# Side-chain changes in a minibinder designed for calmodulin

The target was calmodulin-2, an animal calcium sensor with two lobes. The site spanned both lobes and combined hydrophobic surfaces, rich in phenylalanine, leucine and methionine, with many glutamates.

Target sequence: MADQLTEEQIAEFKEAFSLFDKDGDGTITTKELGTVMRSLGQNPTEAELQDMINEVDADGNGTIDFPEFLTMMARKMKDTDSEEEIREAFRVFDKDGNGFISAAELRHVMTNLGEKLTDEEVDEMVREADIDGDGQVNYEEFVEMMTSK

The binder had 85 residues and met the site with three helices.

Starting sequence: MSILMKWLLIVLKIIRRFRRQLENSPKFETEEFQVAYGRLSVYEKRVERYIYELDNGLLNEEEKRKVFIMLFFISAYLVKVKAIL

Here is the predicted structure of the unmutated complex.
């Protein structure tokens, strides 16, 4: 099965790791491990974090280098975006909870983020994501597209 | 320019703005801000990669649709970041 990391995954892991390698010495502290993993969209429990730390920090020196981090991620990383995280993202748009994202809802979100879009631009964004052509982005389609390979 | 490229550029602009706001906040050293900063930094690189691929004709139609959906996901995350700023 696909238990190897892709080049894209390694690059993103390196980006997150490097942000917390403050001294530039190729290591992060064990205290930073949870933050790095959460920056990569993982949600380890405290017990899972402690298990990971125990596996890589046998000498108790409090640091993790990038090869150790990669090995840990390859073993512990969950292979999917969680369906619940994707549903939560959808709910940001779907304020009424009706299972659809409309052009008006997309416009509202982008305006909240500080960007004004024309009606035509917003309509086009919805249309490009709208598989069924009903003028809205369906919740179940959104989930299916994000979880399918 | 295509609507996909326009949306990618808009999202990149917002990401960069929010990263600066997080970094300059007195709360920057909190875990909540550090996680947000790290996650935005990863998204910034991902969006930059999508822009490069789109500009060079490296995405087929199915891949473009996946990028559209990912932009909804990233935009939703940006709303969450705005709420803590």
């Amino acid at each position: 099965m696909a238990d190897q990391l892709t080049e894209e995954q390694i690059a993103e892991f390196k980006e997150a790791f490097s942000l917390f390698d403050k001294d530039g010495d190729g290591t992060i502290t064990t205290k930073e491990l949870g933050t790095v993993m959460r920056s990569l969209g993982q949600n380890p429990t405290e017990a899972e974090l402690q298990d990971m730390i125990n596996e890589v920090d046998a000498d108790g020196n409090g640091t993790i280098d990038f090869p150790e981090f990669l090995t840990m991620m390859a073993r512990k990383m969950k292979d999917t975006d969680s369906e619940e995280e994707i549903r939560e993202a959808f709910r940001v748009f779907d304020k009424d909870g009706n299972g659809f994202i409309s052009a008006a809802e997309l416009r509202h979100v982008m305006t909240n983020l500080g960007e004004k879009l024309t009606d035509e631009e917003v309509d086009e964004m919805v249309r490009e994501a709208d598989i069924d052509g009903d003028g809205q982005v369906n919740y179940e389609e959104f989930v299916e597209m994000m979880t399918s390979k | 320019m295509s609507i996909l490229m326009k949306w990618l550029l808009i999202v990149l602009k917002i990401i960069r703005r929010f990263r600066r706001q997080l970094e300059n906040s007195p709360k920057f050293e909190t875990e909540e801000f550090q996680v947000a900063y790290g996650r935005l930094s990863v998204y910034e690189k991902r969006v930059e990669r999508y822009i490069y691929e789109l500009d060079n004709g490296l995405l087929n139609e199915e891949e473009k649709r996946k990028v559209f959906i990912m932009l909804f996901f990233i935009s939703a995350y940006l709303v969450k970041v705005k709420a803590i700023l």

All structures and effects on binding here were a computational model's best guesses, not measurements. Each design added a mutation to the reference, meaning the best binder up to that point, and was compared with it.

## Contacts across the three helices

Changing binder Val35 to Leu, in helix 2, was predicted to be neutral. Valine had touched target Thr35 and Arg38 and made a backbone hydrogen bond to Ser39. Leucine kept only the Arg38 contact, although new contacts elsewhere may have compensated.

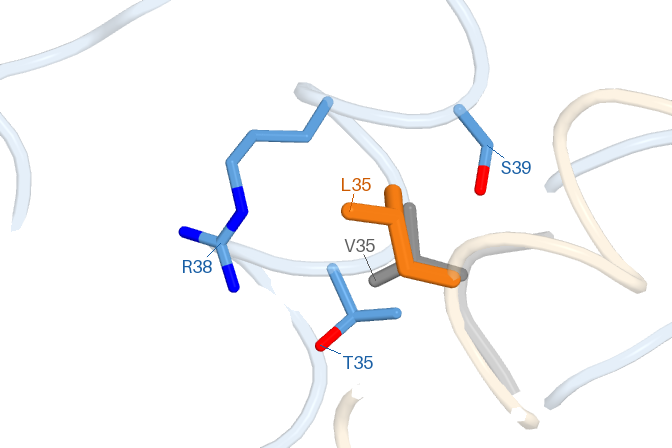
Val35 to Leu, with the old side chain gray, the new one orange, and target Thr35, Arg38 and Ser39 blue. Dashes in these pictures mark polar contacts in a single prediction; a bond that most other predictions lack is treated as absent in the text.

In helix 3, Arg65 to Val was expected to make little difference. Both side chains rested against target Ile131, suggesting that this contact needed neither arginine's length nor its charge.

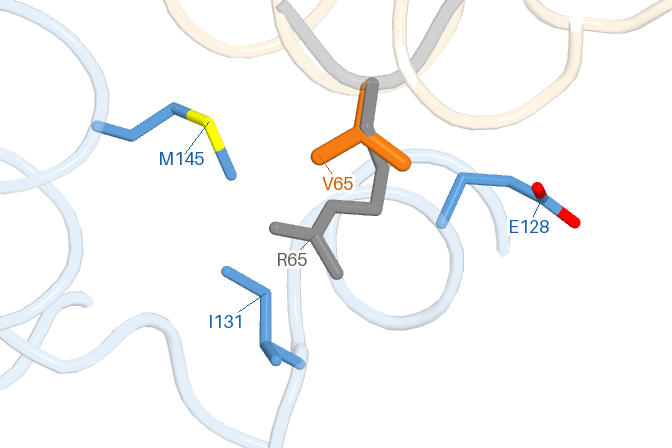
Arg65 to Val beside target Glu128, Ile131 and Met145.

Phe73 to Val, also in helix 3, was predicted to be neutral. The ring had reached target Glu85, Ile86, Ala89 and Met146, whereas valine reached only Ala89. Neighbors may have offset the loss, since binder Lys66 now met target Met146 and binder Ile69 met target Phe90.

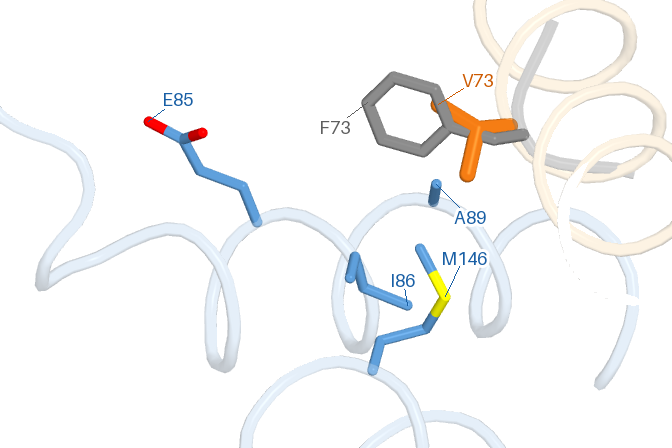
Phe73 to Val among target Glu85, Ile86, Ala89 and Met146.

The helix 1 mutation Ile10 to Leu was expected neither to help nor to hurt. Both isomers lay against target Glu115, consistent with a conservative exchange.

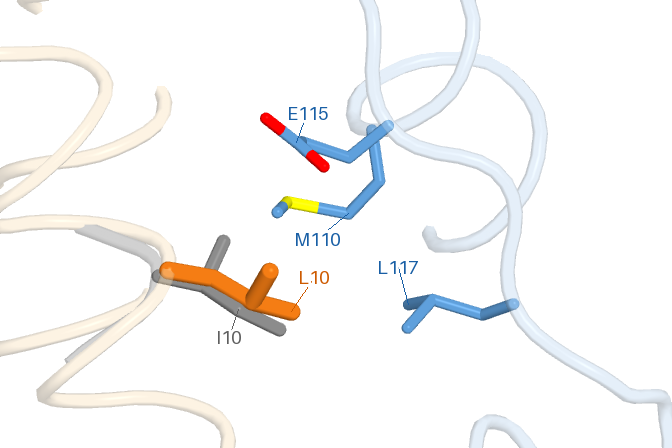
Ile10 to Leu near target Met110, Glu115 and Leu117.

## Helix 2 and the N-terminal lobe

Gly38 to Ser left predicted binding about the same. Glycine had only grazed target Leu19 and Ser39, while serine touched target Phe20 and hydrogen-bonded to Ser39. This looked like an even trade, because binder Gln34 lost its Phe20 contact and binder Val35 its bond to Ser39.

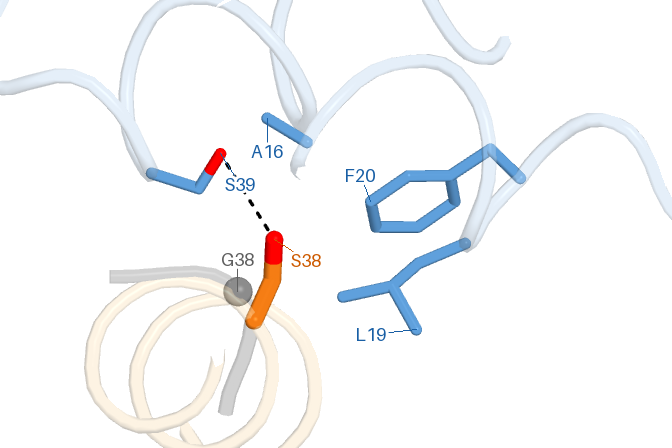
Gly38 to Ser with target Ala16, Leu19, Phe20 and Ser39.

For Val35 to Glu, the prediction was neutral. Glutamate formed a salt bridge with target Arg38 but gave up valine's contacts with target Thr35 and Ser39. Together with the leucine design, this suggested a position tolerant of quite different chemistry.

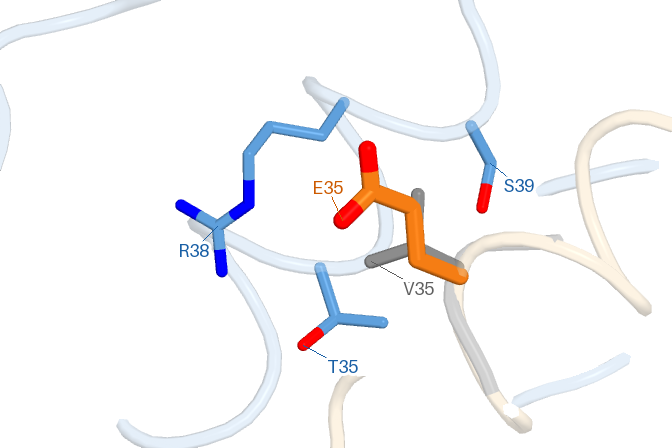
Val35 to Glu beside target Thr35, Arg38 and Ser39.

Arg39 to Glu was predicted to be deleterious. Arginine had leaned on target Ser39 and formed a salt bridge with target Glu85. Glutamate held no steady contact, and binder Gln34 and Val35 also lost interactions. Reversing the charge probably replaced attraction with repulsion.

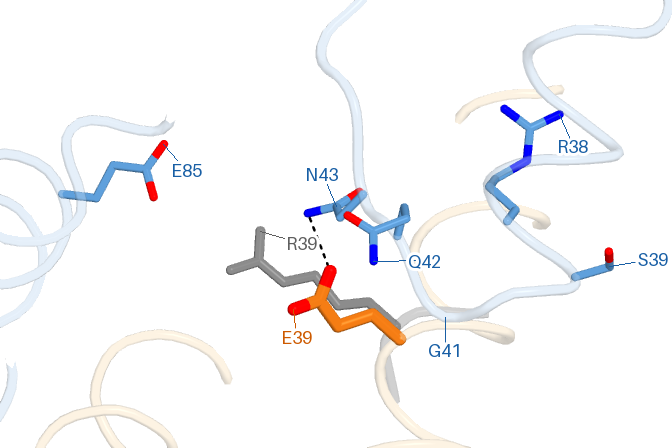
Arg39 to Glu with nearby target residues, including Arg38, Ser39 and Glu85.

Mutating Glu31 to Trp was expected to have little effect. A salt bridge to target Arg38 gave way to packing against target Gly34, Thr35 and Arg38. The broad ring may have roughly repaid the loss of that bridge and of other contacts along helix 2.

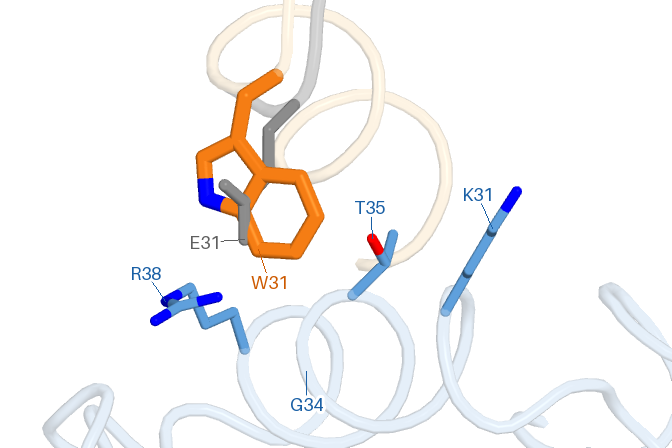
Glu31 to Trp near target Lys31, Gly34, Thr35 and Arg38.

Arg49 to Asp was predicted to be neutral. Arginine had touched target Glu8 and paired with Glu12, while aspartate found no lasting partner. The contacts did not explain why this charge reversal was tolerated when the one at binder position 39 was not.

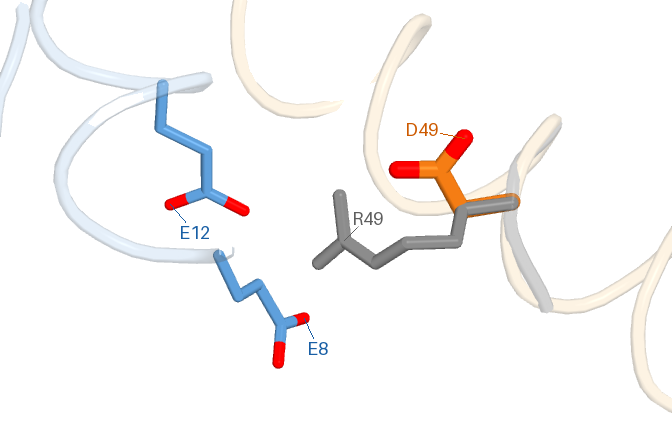
Arg49 to Asp opposite target Glu8 and Glu12.

With Ser41 to Asn, the design was predicted to bind more tightly. Both residues lay against target Leu19, and binder Ala76 gained a distant contact with target Phe93. That contact had also appeared in neutral designs, so the cause remained unclear. This design replaced the starting sequence as the reference.

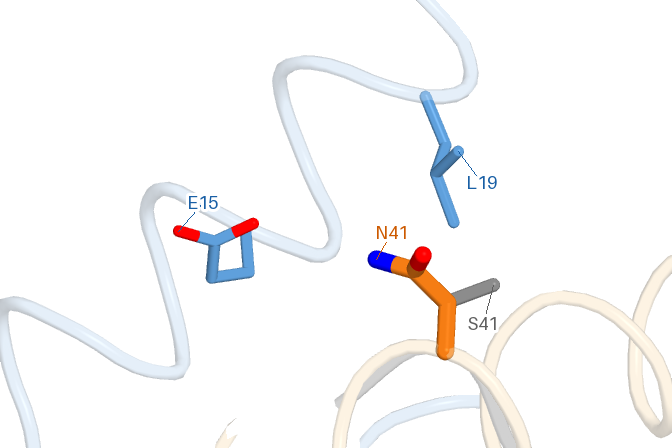
Ser41 to Asn beside target Glu15 and Leu19.

## Helices 1 and 3 at the C-terminal lobe

Lys13 to Val, in helix 1, was expected to hurt. Lysine had formed a salt bridge with target Glu115, whereas valine made no stable contact, presumably lacking both the reach and the charge. The reference kept lysine.

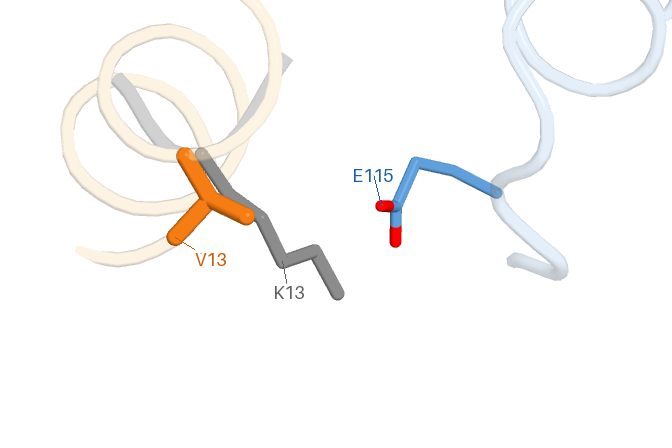
Lys13 to Val opposite target Glu115.

The design carrying Phe72 to Ile, in helix 3, was predicted to bind more weakly. The ring had nestled among target Phe93, Ile101, Leu106, Ala129 and Phe142, of which isoleucine reached only the phenylalanines. Though still hydrophobic, it probably left the pocket underfilled, and it was not kept.

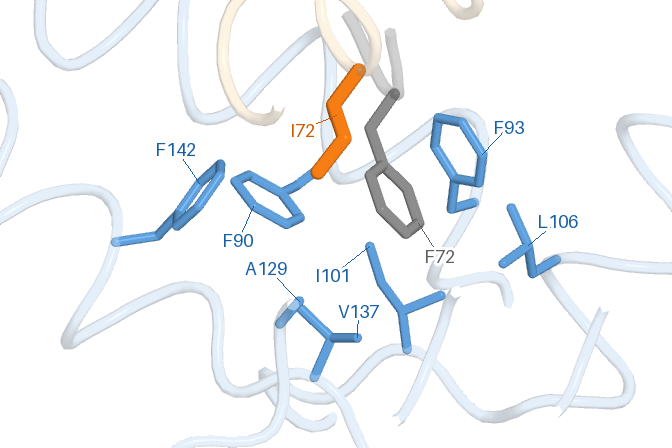
Phe72 to Ile among target residues including Phe93, Ile101, Leu106, Ala129 and Phe142.

One turn away, Ile69 to His was predicted to be beneficial. In the reference, isoleucine had touched only target Met145. Histidine kept that contact, added target Ala129 and Phe142, and hydrogen-bonded to the Ala129 backbone. A ring able both to pack and to bond apparently suited this pocket edge, and His69 joined Asn41 in the reference.

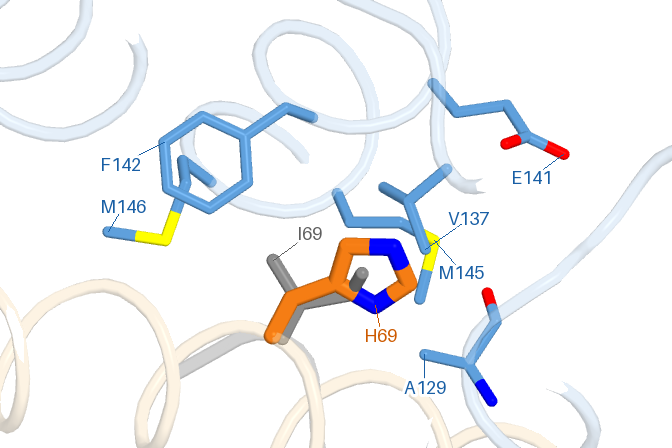
Ile69 to His with target residues including Ala129, Phe142 and Met145.

## The middle of helix 2 and the ends of helix 3

Gly38 to Ala was predicted to be neutral and was not carried forward. Where glycine had scarcely met the target, alanine touched its Phe20. Nearby contacts formed, but binder Val35 lost its backbone bond to target Ser39. As with serine, gains and losses seemed to cancel.

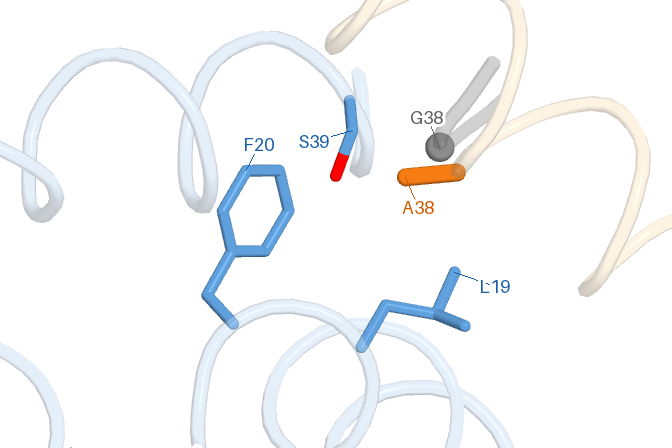
Gly38 to Ala near target Leu19, Phe20 and Ser39.

Early in helix 3, Glu62 to Tyr was expected to help. Glutamate had only brushed target Met145, whereas tyrosine lay against it and hydrogen-bonded to target Ser148. Binder Lys66 also bonded to the Ser148 backbone, and binder Phe72 reached target Val126. The ring and hydroxyl plausibly secured calmodulin's C-terminal end, and Tyr62 entered the reference.

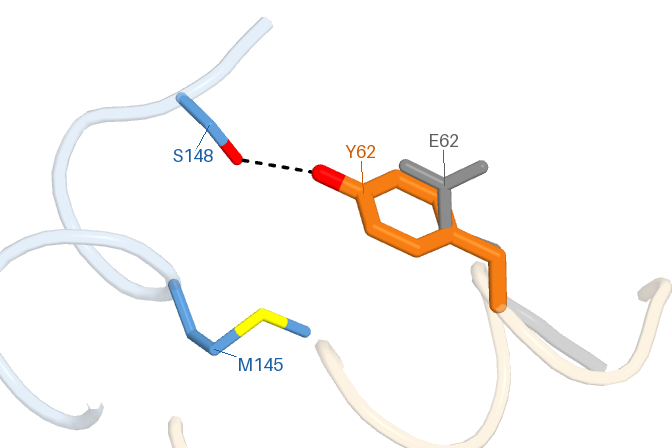
Glu62 to Tyr beside target Met145 and Ser148.

Late in that helix, Leu78 to Ile was predicted to be deleterious. Both residues touched target Leu113, but binder Phe72 lost target Val126 and Ala129, and binder Val35 lost its bond to target Ser39. Isoleucine branches closer to the backbone, which may have shifted how the helix sat. Leucine stayed.

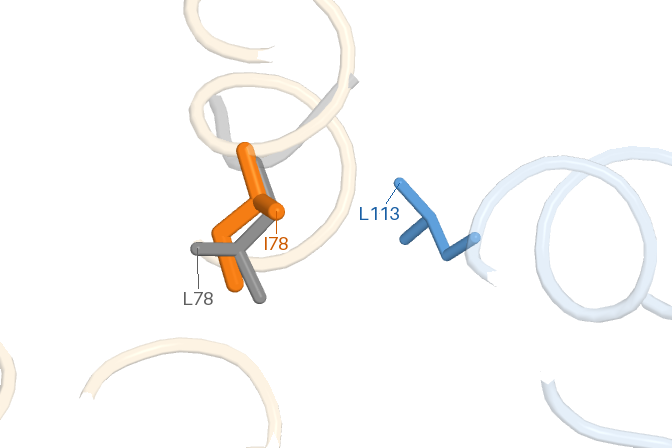
Leu78 to Ile beside target Leu113.

## The whole interface

The best design combined Ser41 to Asn, Ile69 to His and Glu62 to Tyr. It was predicted to bind far more tightly than the start, with a confidently modeled interface.

Final sequence: MSILMKWLLIVLKIIRRFRRQLENSPKFETEEFQVAYGRLNVYEKRVERYIYELDNGLLNEYEKRKVFHMLFFISAYLVKVKAIL

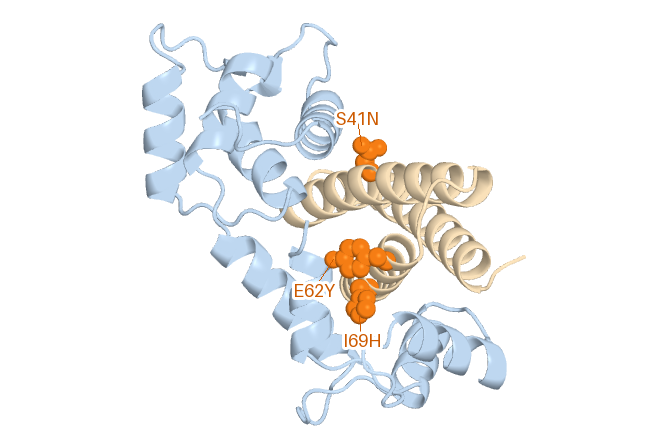
The final complex, with calmodulin pale blue, the binder pale orange and side chains differing from the start as orange spheres.

On binder helix 3, the predictions favored rings facing calmodulin's C-terminal lobe: phenylalanine at 72 to fill the hydrophobic pocket, and histidine at 69 and tyrosine at 62 to combine packing with hydrogen bonds. On the other helices, they favored long, positive side chains at 13 and 39, opposite target Glu115 and Glu85, and asparagine over serine at binder position 41.

Binder positions 10, 31, 35, 38, 49, 65 and 73 tolerated the individual substitutions tried, so a visible contact was not always an important one. The predictions argued against shrinking the binder's pocket residue at 72, replacing its leucine at 78 with isoleucine, or giving up its positive charge at 13 or 39.